Substitutions in a minibinder against an AsnC family transcriptional regulator

The target is an AsnC family transcriptional regulator: MLKNLDETDFKIIRLLQKNAKSTIKELADQLNLSNTPVFDRIKRLEKKGVITGYTAKINRDAVGLNLMAFCTLTLKGHRAEYLEDFQREVNELIEVVECYHLTGTFDYLLKVLVRDMADYQEFITKKLTKLSNIGKVQSSFVLTELKNETTLPHNVV

The starting binder is: SEEREREIVSKAFKAGWFLYKEAREESKRKIVNLGAMTKEEMIERLTKKGGYDEKELREIFSFIKGSNFSETMNKVIDLQMRLSQ

Folding the sequences together gives this model.
């Protein structure tokens, strides 16, 4: 997956990460380019899988999702079938907005969004306990989101 | 008994929610270390600000045996996991 990206490609990526609603004209003006080469570069970045998508950033408290938790967990067994079952099952849980397979003491890290502790208790009761081969579970509740940066590190260029 | 355990878990989640909400609001103005909040600090906040009965809280904490918020809530979660099997 080598992308052969140049300096202009990285500038486009950074500008889109700051404001994905930027028009082609706005981007072209900032880059001192005409519209066509900017449009073509964006389409190529999308086709190559460098740009994987666009999303709105949402204030979770504004939509009533007031509890964010990180769950670390282990599986009781690590046969490939068990890993495949877990991964399929966890992908069906709408409360789980991120899931990472880890090296180290825990096998998985889950980011969970719910309305409150009653919802979290229900999530544990009806969903988490039903996952195949689940072992040890540890929860950490988020107080403050100090940094949630999506912009790539400045030394990419 | 299992009925008592379910009652304790339910009450502990409600108390945990109160502490968590208060800590989140407070954290907008100063640094708050909710995870390290001791059992005595939790009881004090719950009684003085949450309207909880101290005797009832001490019964819950004596059963759960968590020394701080993080340990307490994870022990509550462990108990909930066991009760849900």
């Amino acid at each position: 997956m080598l992308k052969n990206l140049d300096e202009t490609d990285f500038k486009i990526i950074r500008l889109l990460q700051k404001n994905a609603k930027s028009t082609i004209k706005e981007l072209a003006d900032q880059l001192n380019l005409s519209n066509t080469p900017v449009f073509d570069r964006i389409k190529r970045l999308e086709k190559k899988g460098v740009i994987t998508g666009y999303t709105a950033k949402i204030n979770r408290d504004a939509v009533g999702l007031n509890l964010m938790a990180f769950c670390t967990l282990t599986l009781k067994g690590h046969r490939a079938e068990y890993l495949e079952d877990f991964q399929r099952e966890v992908n069906e849980l709408i409360e789980v907005v991120e899931c990472y397979h880890l090296t180290g003491t825990f096998d998985y890290l889950l980011k969970v969004l719910v309305r409150d502790m009653a919802d979290y208790q229900e999530f544990i009761t009806k969903k988490l306990t039903k996952l195949s081969n689940i072992g040890k579970v540890q929860s950490s509740f988020v107080l403050t989101e100090l940094k949630n940066e999506t912009t790539l590190p400045h030394n990419v260029v | 008994s299992e009925e008592r355990e379910r009652e304790i878990v339910s009450k502990a989640f409600k108390a945990g929610w109160f502490l968590y909400k208060e800590a989140r609001e407070e954290s907008k103005r100063k640094i708050v270390n909710l995870g390290a909040m001791t059992k005595e600090e939790m009881i004090e906040r719950l009684t003085k600000k949450g309207g909880y009965d101290e005797k009832e809280l001490r019964e819950i904490f004596s059963f759960i045996k968590g020394s701080n918020f993080s340990e307490t809530m994870n022990k509550v979660i462990d108990l909930q996991m066991r009760l849900s099997q």

All structures and binding outcomes here are computational estimates, and none has been measured.

Say we engineer S10T+G16A into the binder. Gain, loss, or no real change in binding?

Prediction: Gain. In binder helix 1, Thr10 hydrogen-bonds to target Gln121, which serine only grazed, and Ala16 rests its added methyl group against target Met117. Alanine also generally stabilizes a helix better than glycine, so either substitution could be helping. This variant becomes the template, the best design so far, on which further substitutions are made.

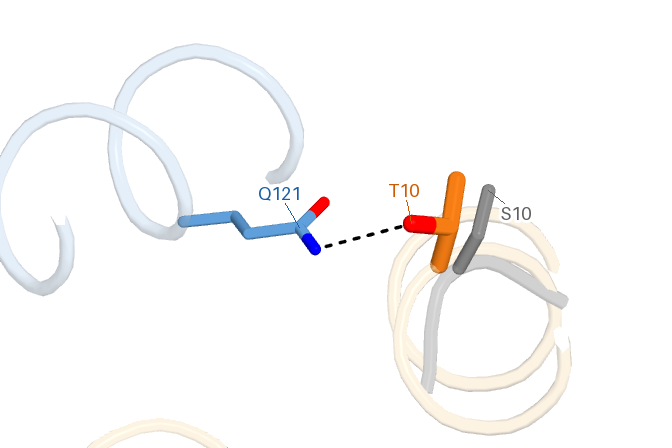
S10T beside target Gln121, with the old side chain in gray, the new one in orange and the target in blue. These views use one predicted model apiece and draw its polar contacts as dashes; the text follows the consensus of the predictions, so the two can differ.

Should I expect V9L+A23T+S27V+L34M to boost binding?

Prediction: No, expect a large decline. In binder helix 1, Thr23 gains contact with target Leu143, but Val27 lacks the hydroxyl that let serine hydrogen-bond to target Thr144. Binder Leu9 and the loop residue Met34 behave much like their predecessors. The lost bond may contribute, though its effect is not isolated.

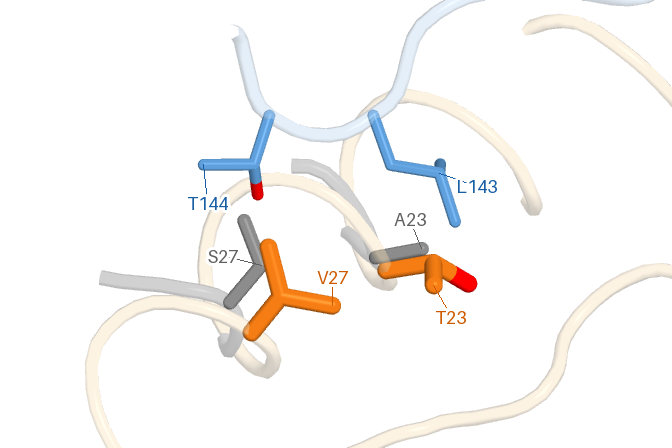
S27V and A23T with target Leu143 and Thr144.

Is the Q80A+S84A variant predicted to be an improvement on the template?

Prediction: Yes, an improvement. In binder helix 4, Ala80 gives up hydrogen bonds to target Gln121 and Thr125. Binder Ala84 leaves target Thr129, stays against Thr125 and forms a backbone hydrogen bond to Lys130. The contacts do not readily explain the gain, which may reflect alanine's preference for helices. Both substitutions join the template.

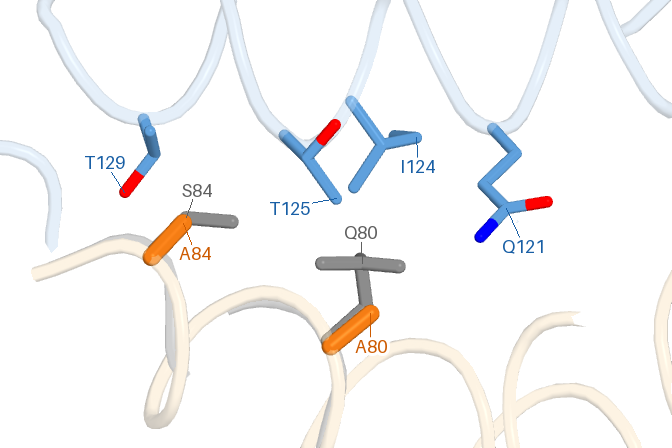
S84A and Q80A with target Gln121, Ile124, Thr125 and Thr129.

Could you check whether R24E+F69I gives the target a stronger partner than the template?

Prediction: No, a much weaker one. Arg24 in binder helix 1 forms a salt bridge with target Asp61 and hydrogen-bonds to the target backbone at Asn66 and Leu143. Glutamate loses all of this and brings a negative charge near that aspartate, a likely cause of the drop. In binder helix 4, Ile69 also loses phenylalanine's faint contacts.

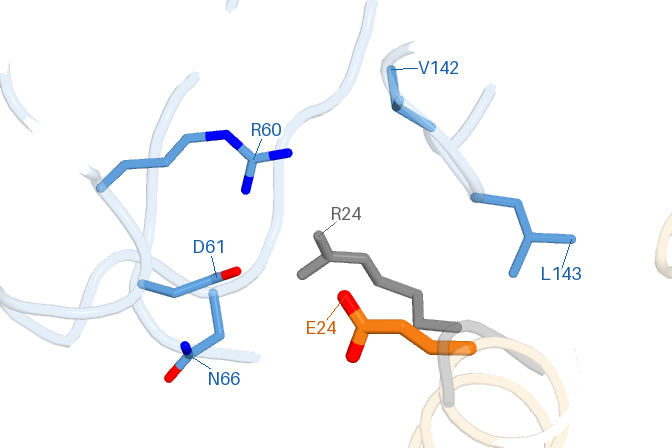
R24E with target Arg60, Asp61, Asn66 and Leu143.

Verdict on F13H+A16S+Y20F+F69A?

Prediction: Highly detrimental. The binder can no longer be placed reliably on the target, so its new contacts are unknown. In the template, binder Phe13, Ala16 and Tyr20 all lie against target Met117, and the tyrosine also hydrogen-bonds to the backbone of target Val142. Adding polarity around the methionine while removing the tyrosine hydroxyl plausibly undermines this patch.

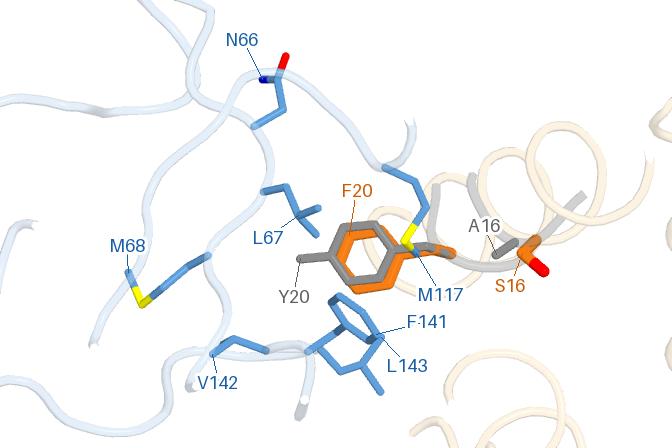
Y20F and A16S with target Leu67, Met117, Phe141, Val142 and Leu143.

Say we put F13H+V32K into the template. Gain, loss, or no real change in binding?

Prediction: A large loss. Binder His13 keeps phenylalanine's contacts with target Met117 and Gln121 and even adds a hydrogen bond to the latter. The binder's loop residue Lys32, like valine, only brushes target Leu143, while binder Ser27 loses its bond to target Thr144. The less hydrophobic ring may suit the methionine poorly, but the cause is uncertain.

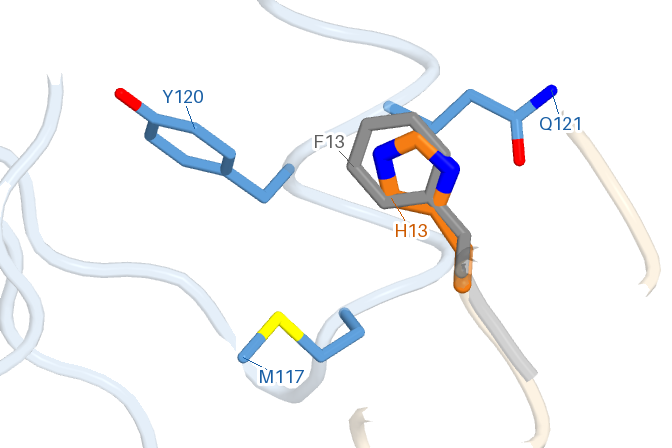
F13H with target Met117, Tyr120 and Gln121.

Should I expect T10V+Q85L to boost binding?

Prediction: No, expect a decline. Binder Val10 resembles threonine in shape but cannot hydrogen-bond to target Gln121. At the binder's C-terminus, neither glutamine nor leucine makes lasting contact, which points to the missing hydroxyl as the likelier cause.

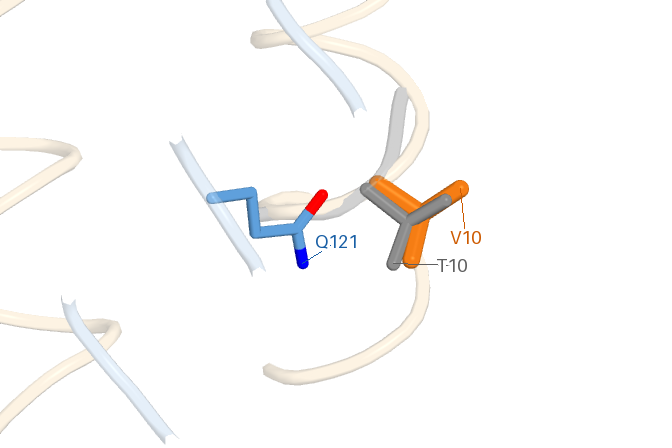
T10V with target Gln121.

Would you let me know whether A16D+L34Q+F69M+M81H is predicted to improve on the template?

Prediction: No, a large step backward. No trustworthy bound arrangement emerges. In the template, binder Ala16 meets target Met117, binder Leu34 meets target Leu143, and Met81 in binder helix 4 meets target Ile124, Thr129 and Val137. Polar or charged replacements probably fit these mostly hydrophobic surfaces badly.

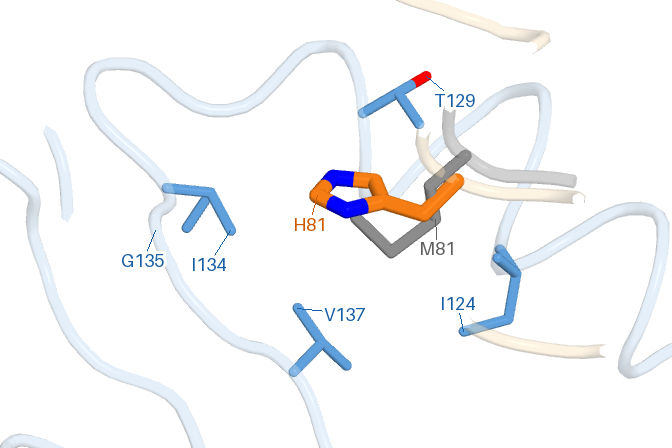
M81H with target Ile124, Thr129, Ile134 and Val137.

Could you check whether W17D+E25K+I31P+K75N gives the target a stronger partner?

Prediction: Yes, a stronger partner. In binder helix 1, Trp17 lies across target Leu67, Asp116 and Met117. The smaller aspartate keeps contact with the methionine and hydrogen-bonds to its backbone, which may offset the like charge of target Asp116 nearby. The other substituted positions make no lasting target contact before or after, but could affect the binder's fold. All four substitutions enter the template.

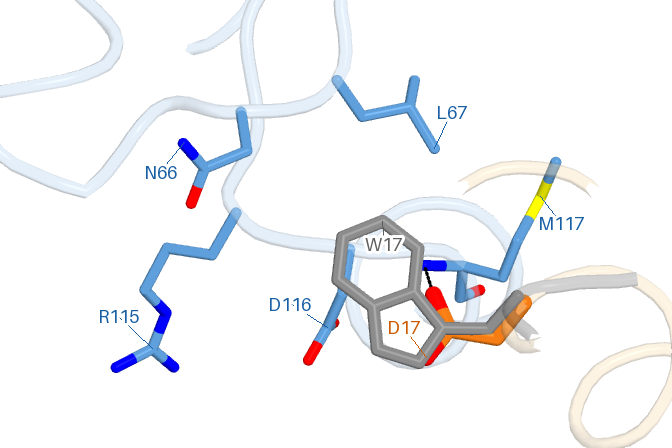
W17D with target Leu67, Arg115, Asp116 and Met117.

Verdict on S27Y+M73W?

Prediction: Detrimental. Binder Tyr27 settles against target Leu143 and Thr144, which serine only skims in the current template. In binder helix 4, however, Trp73 loses methionine's contact with target Phe141 and finds no stable replacement. A flexible chain may fit there better than a bulky, rigid ring.

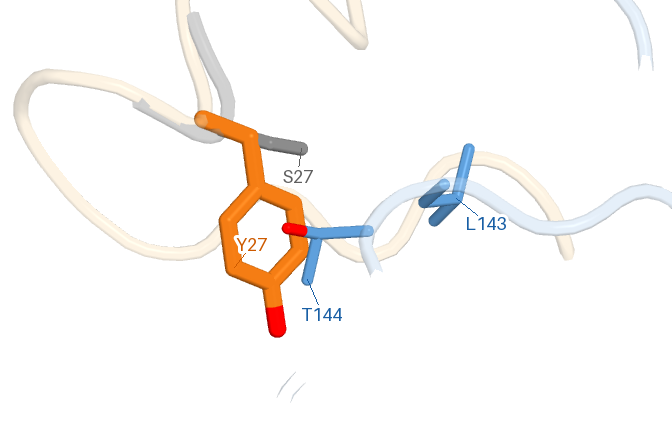
S27Y with target Leu143 and Thr144.

Say we engineer D17F+Q85Y into the binder. Gain, loss, or no real change?

Prediction: A large loss. Binder Phe17 touches target Asp116 and Met117 but cannot form aspartate's hydrogen bond, and binder Ala16 and Tyr20 both lose contact with that methionine. Binder Tyr85 newly reaches target Thr129, apparently too little to compensate.

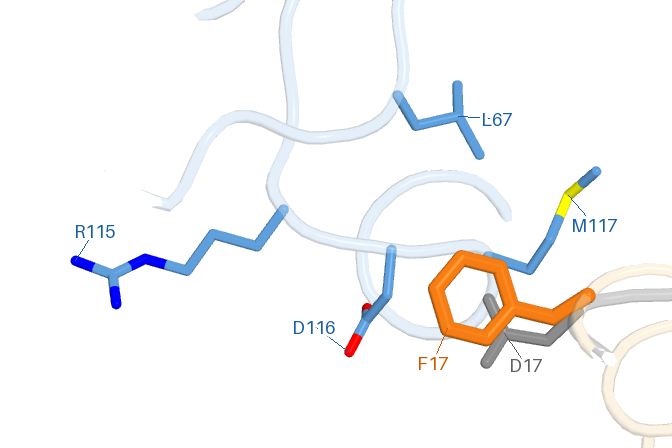
D17F with target Leu67, Arg115, Asp116 and Met117.

Should I expect A16R+M81I to boost binding?

Prediction: No, expect a steep decline. Binder Arg16 hardly meets target Met117, where alanine sat snugly, suggesting that a long, charged chain does not fit. Binder Ile81 keeps methionine's contacts and adds target Ile124, but binder Ile77 loses its own contact with that residue. Either substitution could be costly.

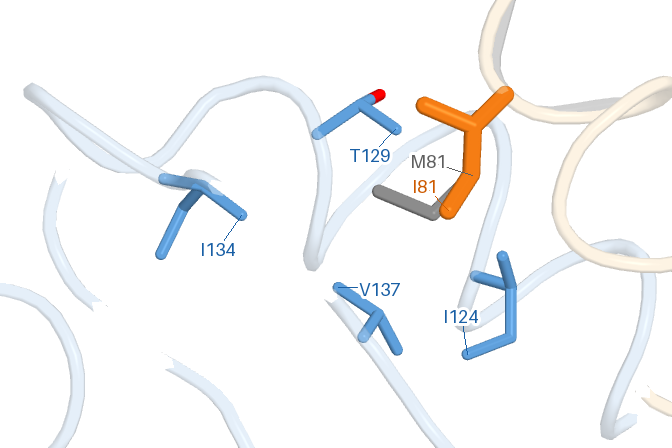
M81I with target Ile124, Thr129, Ile134 and Val137.

Is T10N+A16F+D17W+R24K predicted to be an improvement on the template?

Prediction: No, a step backward. Binder Asn10 preserves the hydrogen bond to target Gln121. Binder Lys24 retains the links to target Asp61 and Asn66 but loses arginine's contact with Leu143. Binder Phe16 only grazes target Met117, and binder Trp17 lacks the bond to its backbone. These losses may add up.

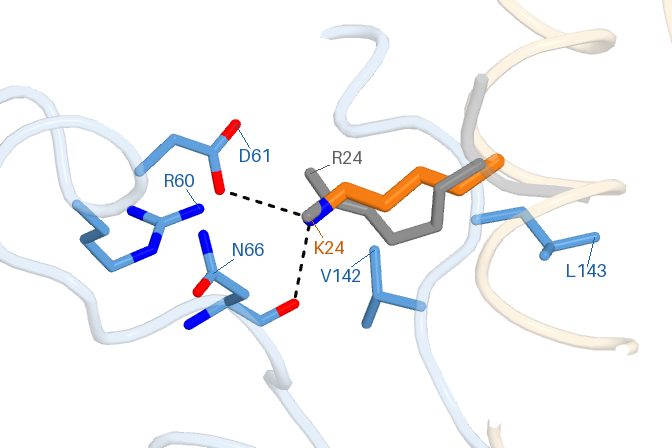
R24K with target Arg60, Asp61, Asn66 and Leu143.

Could you check whether V9M+D17E+F69Y+N74D gives the target a stronger partner?

Prediction: No, a far weaker one. Binder Glu17 keeps aspartate's charge but misses the backbone of target Met117, perhaps because it is longer. In binder helix 4, Asp74 largely withdraws from target Gln138 and loses asparagine's hydrogen bond to the target backbone at Ser139. Binder Met9 gains contact with target Thr125 and binder Tyr69 stays marginal, so the lost bonds are plausible causes.

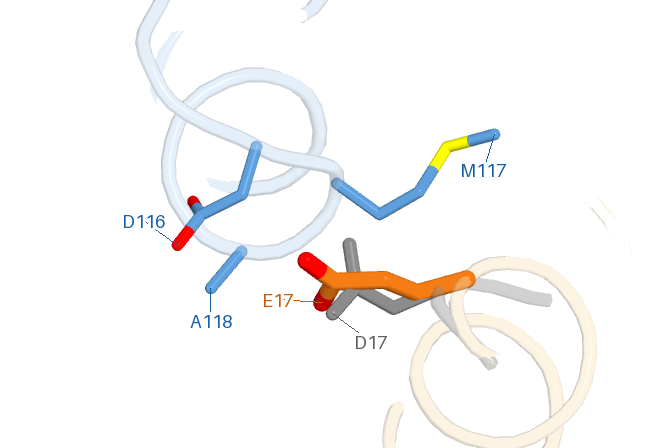
D17E with target Asp116, Met117 and Ala118.

Verdict on D17Q+I77M?

Prediction: Detrimental. Binder Gln17 keeps the bond to the backbone of target Met117 and removes the like-charge pairing, so that bond alone does not secure a good result. In binder helix 4, Met77 trades target Ile124 for Tyr120 and Ser139, while binder Met73 loses target Phe141. This rearranged packing may explain the decline.

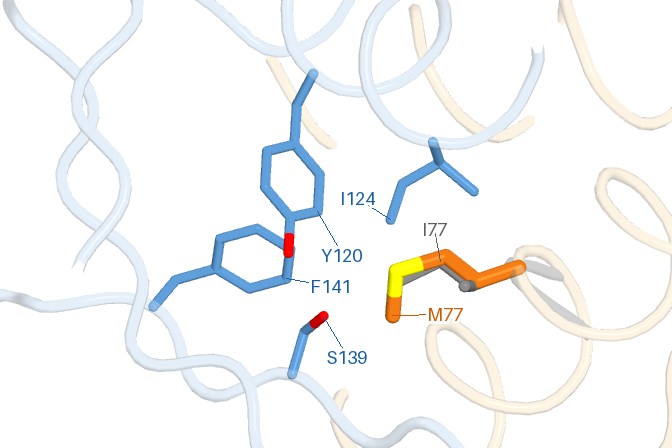
I77M with target Tyr120, Ile124, Ser139 and Phe141.

The best design overall carries S10T+G16A+W17D+E25K+I31P+K75N+Q80A+S84A. It is predicted to bind far better than the starting binder, and its interface is modelled with confidence.

Its sequence is: SEEREREIVTKAFKAADFLYKEARKESKRKPVNLGAMTKEEMIERLTKKGGYDEKELREIFSFIKGSNFSETMNNVIDLAMRLAQ

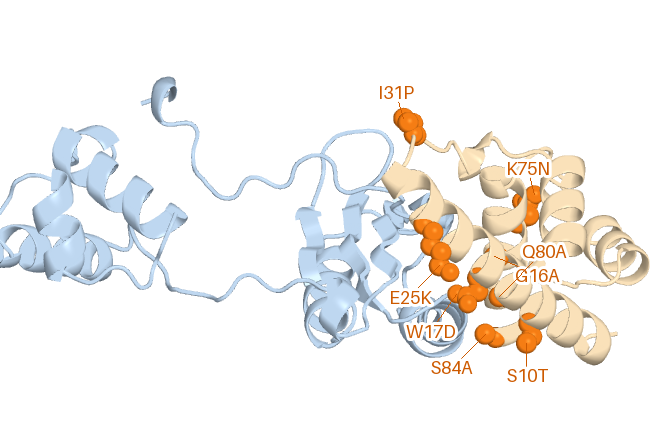
The whole final complex, with the target in pale blue, the binder in pale orange and side chains that differ from the start as orange spheres.

What does this target want from a binder? Every variant combines substitutions, so preferences at single positions are inferences. In binder helix 1, the predictions favor a hydrophobic cluster around target Met117, made of aromatic Phe13, small Ala16 and Tyr20, which also reaches target Leu67 and the strand from Phe141 to Leu143. Polar binder residues flank it: Thr10 bonds to target Gln121, short Asp17 to the backbone of target Met117, and long, positive Arg24 to target Asp61 and Asn66.

Elsewhere, the predictions favor hydrophobic binder residues, with loop Leu34 against target Leu143, and Met73, Ile77 and Met81 of helix 4 covering target Phe141, Ile124 and Val137. They also favor keeping binder Asn74 for its bond to the target backbone, with alanines at binder positions 80 and 84. They argue against a negative charge at binder position 24, bulky or polar side chains at 16, and polar replacements in the hydrophobic patches. Added contacts at the edges do not rescue variants that disturb these central interactions.